# A nanobody on the helical face of a tetratricopeptide repeat protein

The surface that this nanobody covered was a set of helices and connecting loops on a bacterial tetratricopeptide repeat-containing protein. Nonpolar and aromatic side chains made up much of it, with charged and polar groups alongside.

Target sequence: MEKRLAMLENLTSSGKADAFAWYALALEYKSKGRIDDALQTFSTLRDKDPGYIPMYLMAGSMLVEAGREDEARTWLHDGIERASAAGNAHARDEMTALLESIA

Starting nanobody sequence: EVQLVESGGGVVQPGGSLRLSCAASGFQGGIGYVYWYRQAAGIERELIASIHDDDFPQYVDSVKGRFTISRDNSENTMYLQMNSLRAEDTGLYYCTAVSHYVFGPDHGFVFYWGQGTLVTVSS

In silico complex, binder last:
Amino acid sequence: MEKRLAMLENLTSSGKADAFAWYALALEYKSKGRIDDALQTFSTLRDKDPGYIPMYLMAGSMLVEAGREDEARTWLHDGIERASAAGNAHARDEMTALLESIA
Amino acid sequence: EVQLVESGGGVVQPGGSLRLSCAASGFQGGIGYVYWYRQAAGIERELIASIHDDDFPQYVDSVKGRFTISRDNSENTMYLQMNSLRAEDTGLYYCTAVSHYVFGPDHGFVFYWGQGTLVTVSS
Repeated sequence: MEKRLAMLENLTSSGKADAFAWYALALEYKSKGRIDDALQTFSTLRDKDPGYIPMYLMAGSMLVEAGREDEARTWLHDGIERASAAGNAHARDEMTALLESIA
Repeated sequence: EVQLVESGGGVVQPGGSLRLSCAASGFQGGIGYVYWYRQAAGIERELIASIHDDDFPQYVDSVKGRFTISRDNSENTMYLQMNSLRAEDTGLYYCTAVSHYVFGPDHGFVFYWGQGTLVTVSS
């Protein structure tokens, strides 16, 4: 686990990382309970590829779990908008259900 | 159905070489990332190498310079070339892979694992 995080950090600092690599790094931080590092990594991914739909649900879910519901609402609202624009009904509905669970 | 099948393990003398293969099938959209792990008897699995979609191979110190990870996307096969083998390299070698586009029920990646291939370096 520690070595996988280091490898992902090397990859994302290499200039060769795609959106999937940034997402993997954020998930690795989340799995280690490093919520602010994960959130910063999700924010970096959003700057690079705002259409990467999976990050909105995962960031929102992480924030709900951490009790940071106002921040979660922001991520989920943005994700719902993006999923709707992309015609991704499954992702939209999943994020809507999570958002309603904290309303 | 997603499957990973390792092969190429065997018995080899110290200083020898083996090439492990990991044949993948059933991955929607192709394989995103590949990791190789090994497990010696009585020890937890150890990550030893990774390669990502943009051809960025990485290694732990104990194998760096001796092992090479690679992919052949045309055959959907991943490889681990092992040179200068040592007795401490003995173990069961696993590949694992992540698909680019699959969410799990917990919103994380779905990791797929093979059954492993045994490498024995006789002293």

All structures and binding outcomes described here came from computation, not measurement. Residues are numbered sequentially along each chain, without an antibody numbering scheme.

At the start, the binder's CDR3 loop lay over target Phe20, Tyr23, Ala24 and Leu27. CDR2 followed the target from Met7 to Asp18, CDR1 reached both Arg4 and the Phe20 patch, and the framework rested against target Lys3, Arg4 and Met7. Each round made substitutions in the best design so far.

## The loops around target Phe20, Tyr23 and Leu11

In round 1, H107G+F109W gave a binder predicted to hold the target less avidly than the starting design. Binder His107 had rested on target Leu57 and Glu94, hydrogen bonding to Glu94 and, through its backbone, to Tyr23. Binder Phe109 had covered target Phe20, Tyr23, Ala24 and Leu27. The variant could not be placed reliably. Tryptophan may have been too bulky for that patch, but the two substitutions' effects could not be separated.

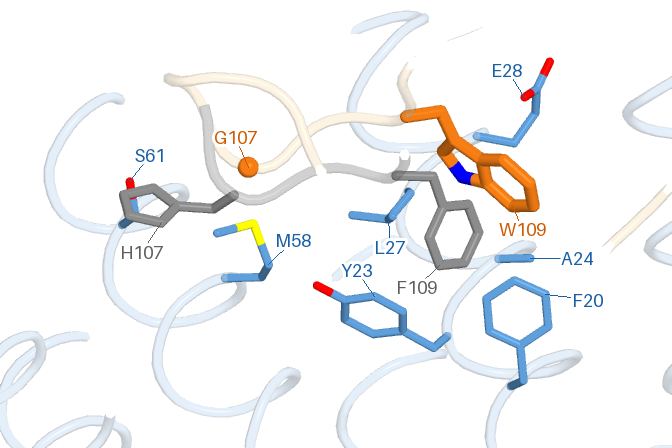
H107G+F109W near target Phe20, Tyr23, Ala24 and Leu27, with old side chains in gray, new ones in orange and target residues in blue. Only one of the repeated predictions is pictured each time, with dashes for its possible hydrogen bonds; the description keeps to bonds found in a majority of the models.

The binder with G32P, in round 2, was expected to bind far less avidly than the best design so far. Gly32 in CDR1 had only grazed target Phe20, and no dependable complex emerged with proline. Because proline forbids many backbone angles open to glycine, the cost may have lain in loop shape.

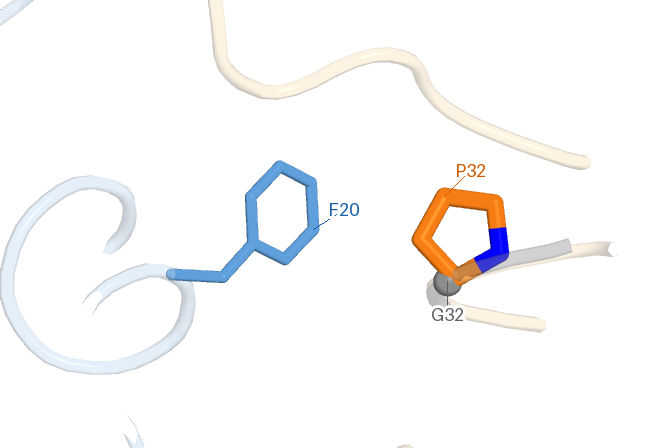
G32P beside target Phe20, overlaid on the earlier design's pose.

H52Y, in round 3, probably impaired binding, according to the prediction. His52 in CDR2 had leaned on target Leu11, and the tyrosine variant had no trustworthy placement. The larger ring may have been awkward in these particular surroundings, though the contacts did not establish a cause.

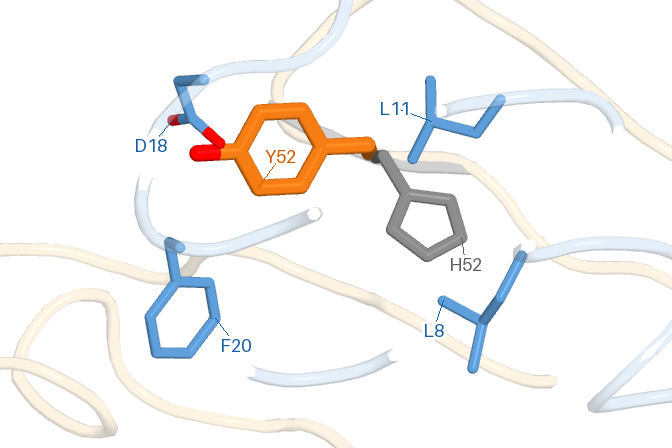
H52Y on the earlier pose, among target Leu8, Leu11, Asp18 and Phe20.

Round 4 compared D54G+F103R with the best design so far, and the computed outcome was strongly negative for binding. Binder Asp54 had merely brushed target Leu11 and Lys16, whereas Phe103 in CDR3 had sat against target Tyr23 and Pro54. The new contacts were uncertain. A charged arginine would plausibly suit those rings less well, but glycine might also have loosened CDR2.

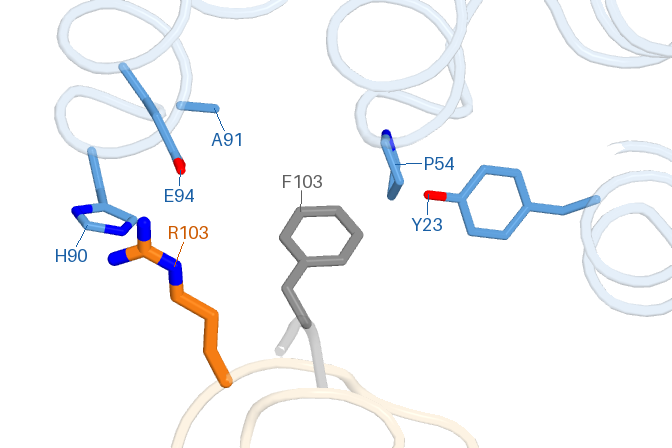
F103R on the earlier pose, near target Tyr23, Pro54 and Glu94.

With D106Y in round 5, the binder was predicted to grip the target far less avidly. Asp106 in CDR3 had made only glancing contact with target Met58, and the variant found no convincing position. So marginal a contact did not explain so large a loss.

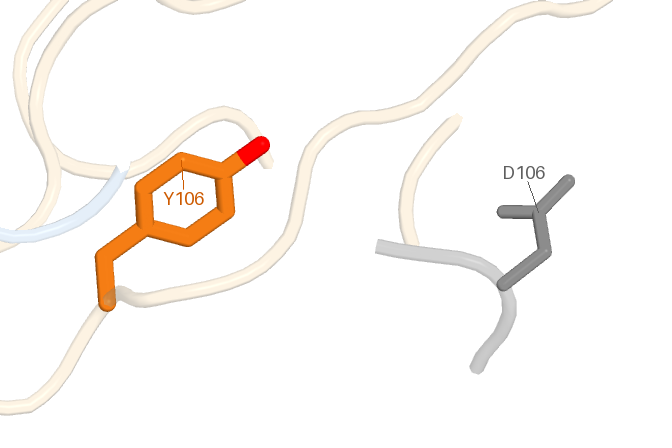
D106Y on the earlier pose, with no target residue close enough to be drawn.

The round 6 binder, carrying Y33I+Q58N, was expected to bind less avidly than the best design so far. Tyr33 in CDR1 had covered target Phe20, Ala21 and Ala24. Gln58 in CDR2 had lain along target Met7, hydrogen bonding to its backbone and to Asn10. Asparagine is one carbon shorter and may have fallen short of those partners, although this paired change yielded no reliable structure to check.

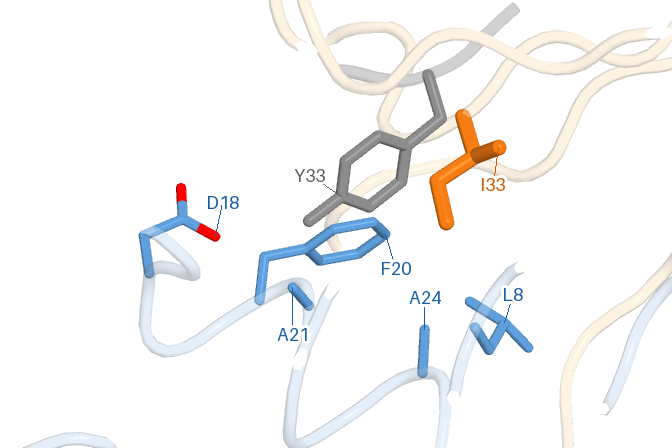
Y33I with target Phe20, Ala21 and Ala24.

H100M, in round 7, was predicted to impair binding severely. His100 in CDR3 had pressed against target Phe20, and the methionine variant could not be positioned with confidence. A flexible, unbranched chain may have offered that ring a less well-defined surface.

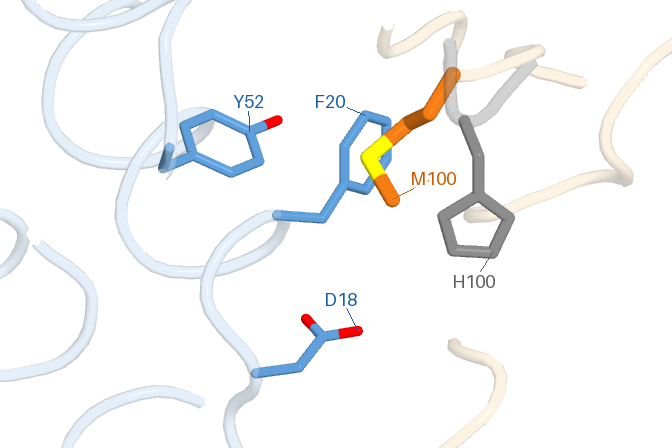
H100M on the earlier pose, near target Asp18, Phe20 and Tyr52.

For Y33T in round 8, the computed outcome was strongly negative for binding. Small, polar threonine was presumably a poor replacement for binder Tyr33 against nonpolar target Phe20, Ala21 and Ala24, though its own contacts were unresolved. The starting sequence remained the best design so far.

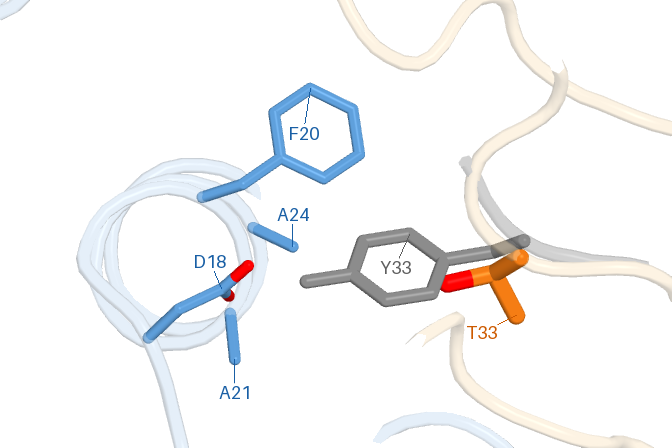
Y33T on the earlier pose, facing target Asp18, Phe20, Ala21 and Ala24.

With F109L in round 9, the binder was predicted to bind more avidly. Leu109 in CDR3 met the same target residues as phenylalanine had: Phe20, Tyr23, Ala24 and Leu27. Elsewhere, binder Phe111 gained contact with target Arg4. Leucine keeps the nonpolar character with less bulk, which may have let the loop settle more comfortably and would fit the loss seen with the tryptophan-containing pair. F109L was carried forward.

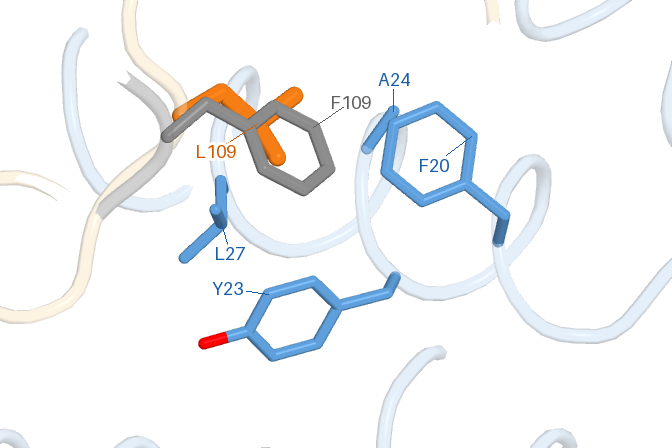
F109L against target Phe20, Tyr23, Ala24 and Leu27.

The binder with H100I, in round 10, was expected to bind about as avidly as the best design so far. Isoleucine rested on target Phe20 just as histidine had, so a ring was apparently not essential at binder position 100. Its branched chain is stiffer than methionine's, which might explain their different outcomes, although methionine was tried before F109L. His100 stayed.

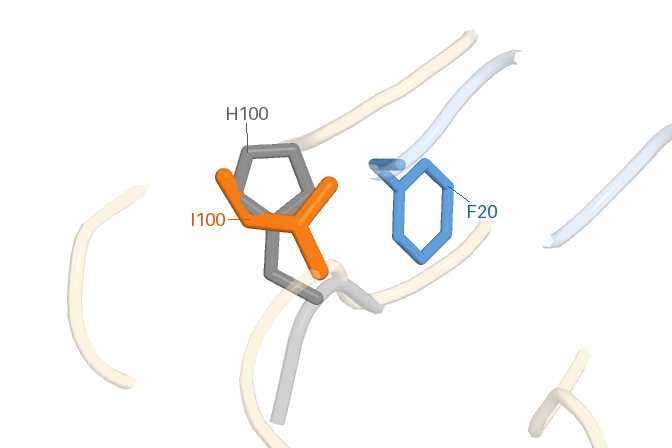
H100I next to target Phe20.

## The target's first helix and the loop at Lys16

F56M, in round 11, was predicted to weaken binding greatly. Phe56 in CDR2 had spread across target Asn10, Leu11 and Ser14, and no credible binding arrangement was found with methionine. Both side chains are hydrophobic, so the broad, rigid shape of the ring probably mattered on this stretch of helix.

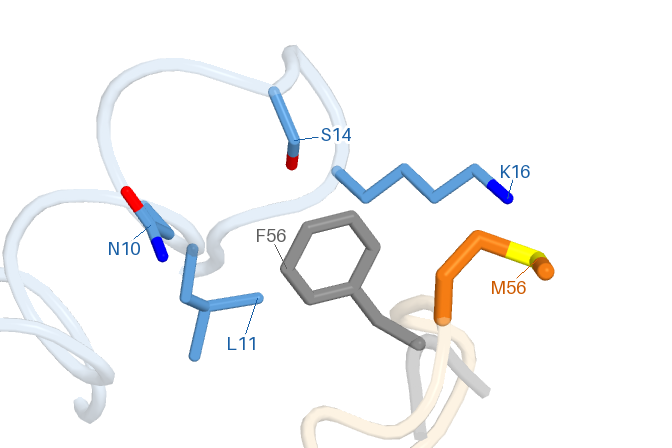
F56M on the earlier pose, beside target Asn10, Leu11, Ser14 and Lys16.

Round 12 set Q58L against the best design so far, with a sharply negative computed outcome. Binder Gln58 had hydrogen bonded to target Asn10 and the Met7 backbone while lying against Met7. The variant's placement was uncertain, but leucine's side chain can form neither bond, and covering polar groups without satisfying them is generally costly.

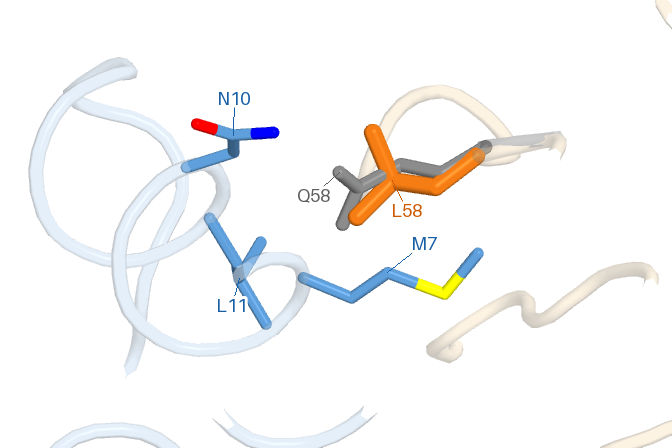
Q58L on the earlier pose, with target Met7, Asn10 and Leu11.

With Y35I+S99G in round 13, the modelled binder bound far less avidly. Tyr35 in CDR1 had lain against target Arg4, while Ser99 in CDR3 had scarcely reached target Phe20. Neither replacement could be located reliably. An aromatic face is a good partner for arginine and may have been missed, but added flexibility from glycine was also possible.

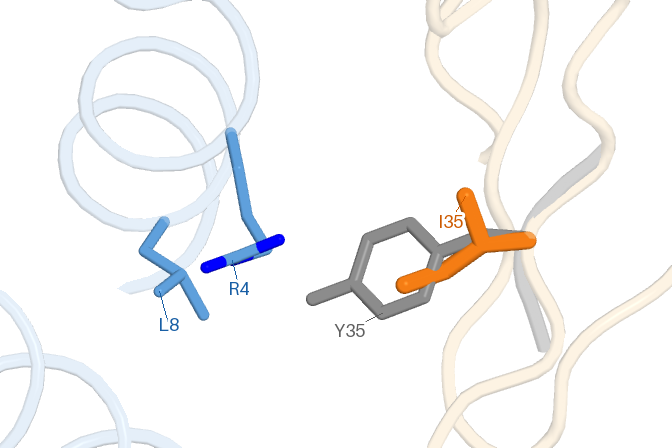
Y35I on the earlier pose, near target Arg4 and Leu8.

The binder with F56H+G108N, in round 14, was expected to bind far less avidly than the best design so far. It gave no dependable complex. Histidine put a smaller, more polar ring where binder Phe56 had covered target Asn10, Leu11 and Ser14. Asparagine added a side chain where binder Gly108 had skimmed target Leu27 and Met58. Either could have contributed.

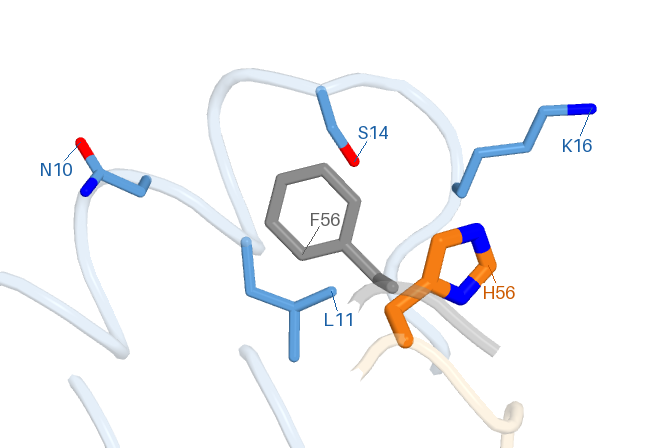
F56H with target Asn10, Leu11, Ser14 and Lys16.

Q58N, tried alone in round 15, impaired predicted binding severely. The variant could not be seated with any certainty, even though it kept an amide at binder position 58. Together with the leucine result, this suggested that bonding to target Asn10 and the Met7 backbone required both glutamine's polar end and its reach.

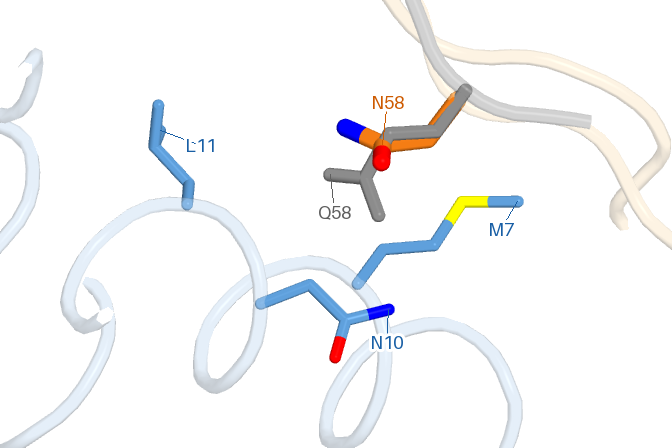
Q58N on the earlier pose, facing target Met7, Asn10 and Leu11.

For D55Q+F111W in round 16, the computed outcome was essentially flat. Asp55 in CDR2 had lightly touched target Lys16, and glutamine made no lasting contact. In CDR3, tryptophan only brushed target Arg4, where Phe111 had packed, and binder framework Tyr37 lost its hydrogen bond to that arginine. These contacts may have been dispensable or offset by something unseen. The pair was not kept.

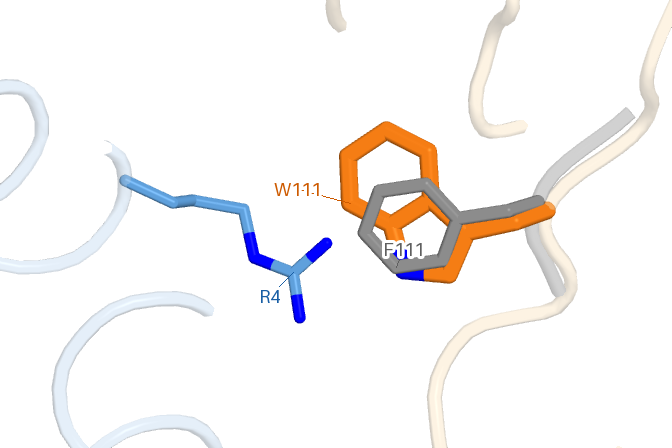
F111W beside target Arg4.

## Target Asp18 and the surrounding surface

With Y33I+H100Y in round 17, the binder was predicted to bind more avidly. In the best design so far, binder Tyr33 had contacted target Leu8, Leu11, Phe20, Ala21 and Ala24 and hydrogen bonded to the Ala21 backbone. Ile33 kept only Phe20. Binder Tyr100, however, preserved histidine's contact with Phe20 and added a hydrogen bond to target Asp18, which binder His52 now also leaned on.

Tyrosine can offer its ring to a phenylalanine and its hydroxyl to a nearby carboxylate, an apparent match for this spot. Neither substitution was tried alone, so the gain belonged to the pair, and both were carried forward.

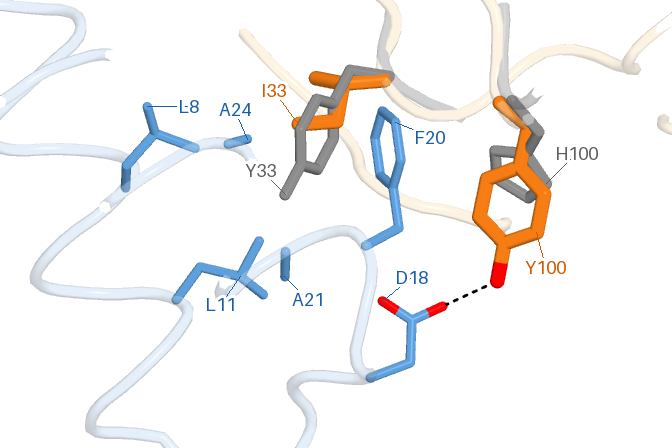
Y33I+H100Y among target Leu8, Leu11, Asp18, Phe20, Ala21 and Ala24.

The binder with H52Y+H107G, in round 18, was expected to bind more avidly than the best design so far. Like histidine, binder Tyr52 rested on target Leu11 and hydrogen bonded to Asp18, but it also bonded to the Asp18 backbone. Binder Gly107 gave up packing against target Leu57, Met58 and Glu94 while keeping its backbone hydrogen bond to Tyr23. Elsewhere, binder Phe103 reached the target's own Tyr52, binder Asp55 stopped packing against target Lys16, and binder Asp53 no longer held its negative charge close to target Asp18.

Both substitutions were kept, although H52Y had lowered predicted binding alone and H107G had done so alongside F109W. The intervening changes may have made room for tyrosine, or the pair may have cooperated. A substitution's effect evidently depended on the rest of the binder.

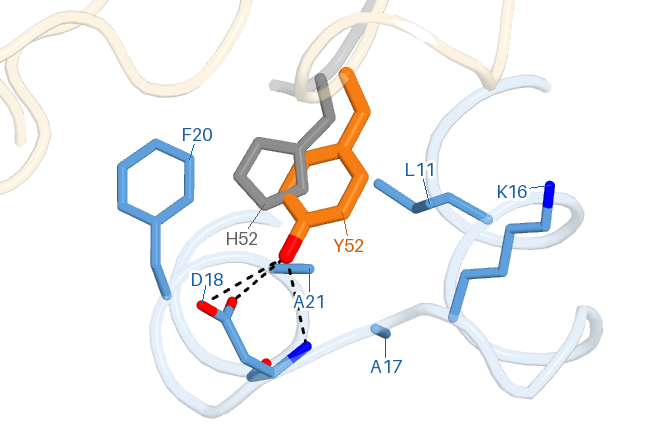
H52Y with target Leu11, Lys16, Asp18 and Phe20.

G32P+F56T, in round 19, was predicted to impair binding greatly. Binder Pro32 packed against target Phe20, which glycine had only grazed, and binder Tyr52 gained contact with target Ala21. Yet Thr56 hardly reached target Lys16, whereas Phe56 had covered Asn10, Leu11, Ser14 and Lys16. Binder Asp55 lost its salt bridge to Lys16, and binder Tyr100 and Phe103 lost their packing on target Asp18 and Tyr52, respectively. Both substituted positions had been sensitive before, so neither could take sole blame, and the pair was dropped.

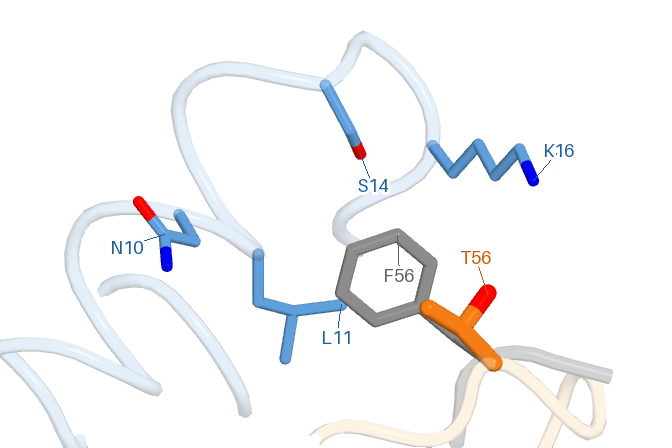
F56T near target Asn10, Leu11, Ser14 and Lys16.

## The interface as a whole

The best design overall carried Y33I+H52Y+H100Y+H107G+F109L. It was predicted to bind far better than the start, and its interface was modelled with confidence.

Final nanobody sequence: EVQLVESGGGVVQPGGSLRLSCAASGFQGGIGIVYWYRQAAGIERELIASIYDDDFPQYVDSVKGRFTISRDNSENTMYLQMNSLRAEDTGLYYCTAVSYYVFGPDGGLVFYWGQGTLVTVSS

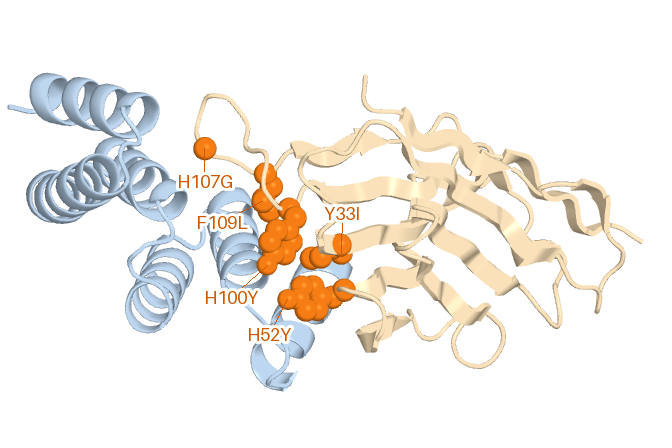
The final complex, with the target in pale blue, the binder in pale orange and side chains that differ from the start as orange spheres.

The predictions favored a binder that surrounded target Phe20 with well-fitting nonpolar surfaces, here from Ile33, Val98, Tyr100 and Leu109, with leucine preferred to phenylalanine at 109. They also favored hydrogen bond donors toward target Asp18, supplied by binder Tyr52 and Tyr100, each of which arrived as part of a pair. Target Tyr23 was met by binder Phe103 and the backbone at 107, where the final design needed no side chain.

Along the target's first helix, the predictions favored keeping the broad ring of binder Phe56 and the full-length amide of Gln58, and, less certainly, Tyr35 against target Arg4. They argued against proline at binder position 32, threonine at 33, methionine at 56 or 100, tyrosine at 106, and a shortened or nonpolar side chain at 58.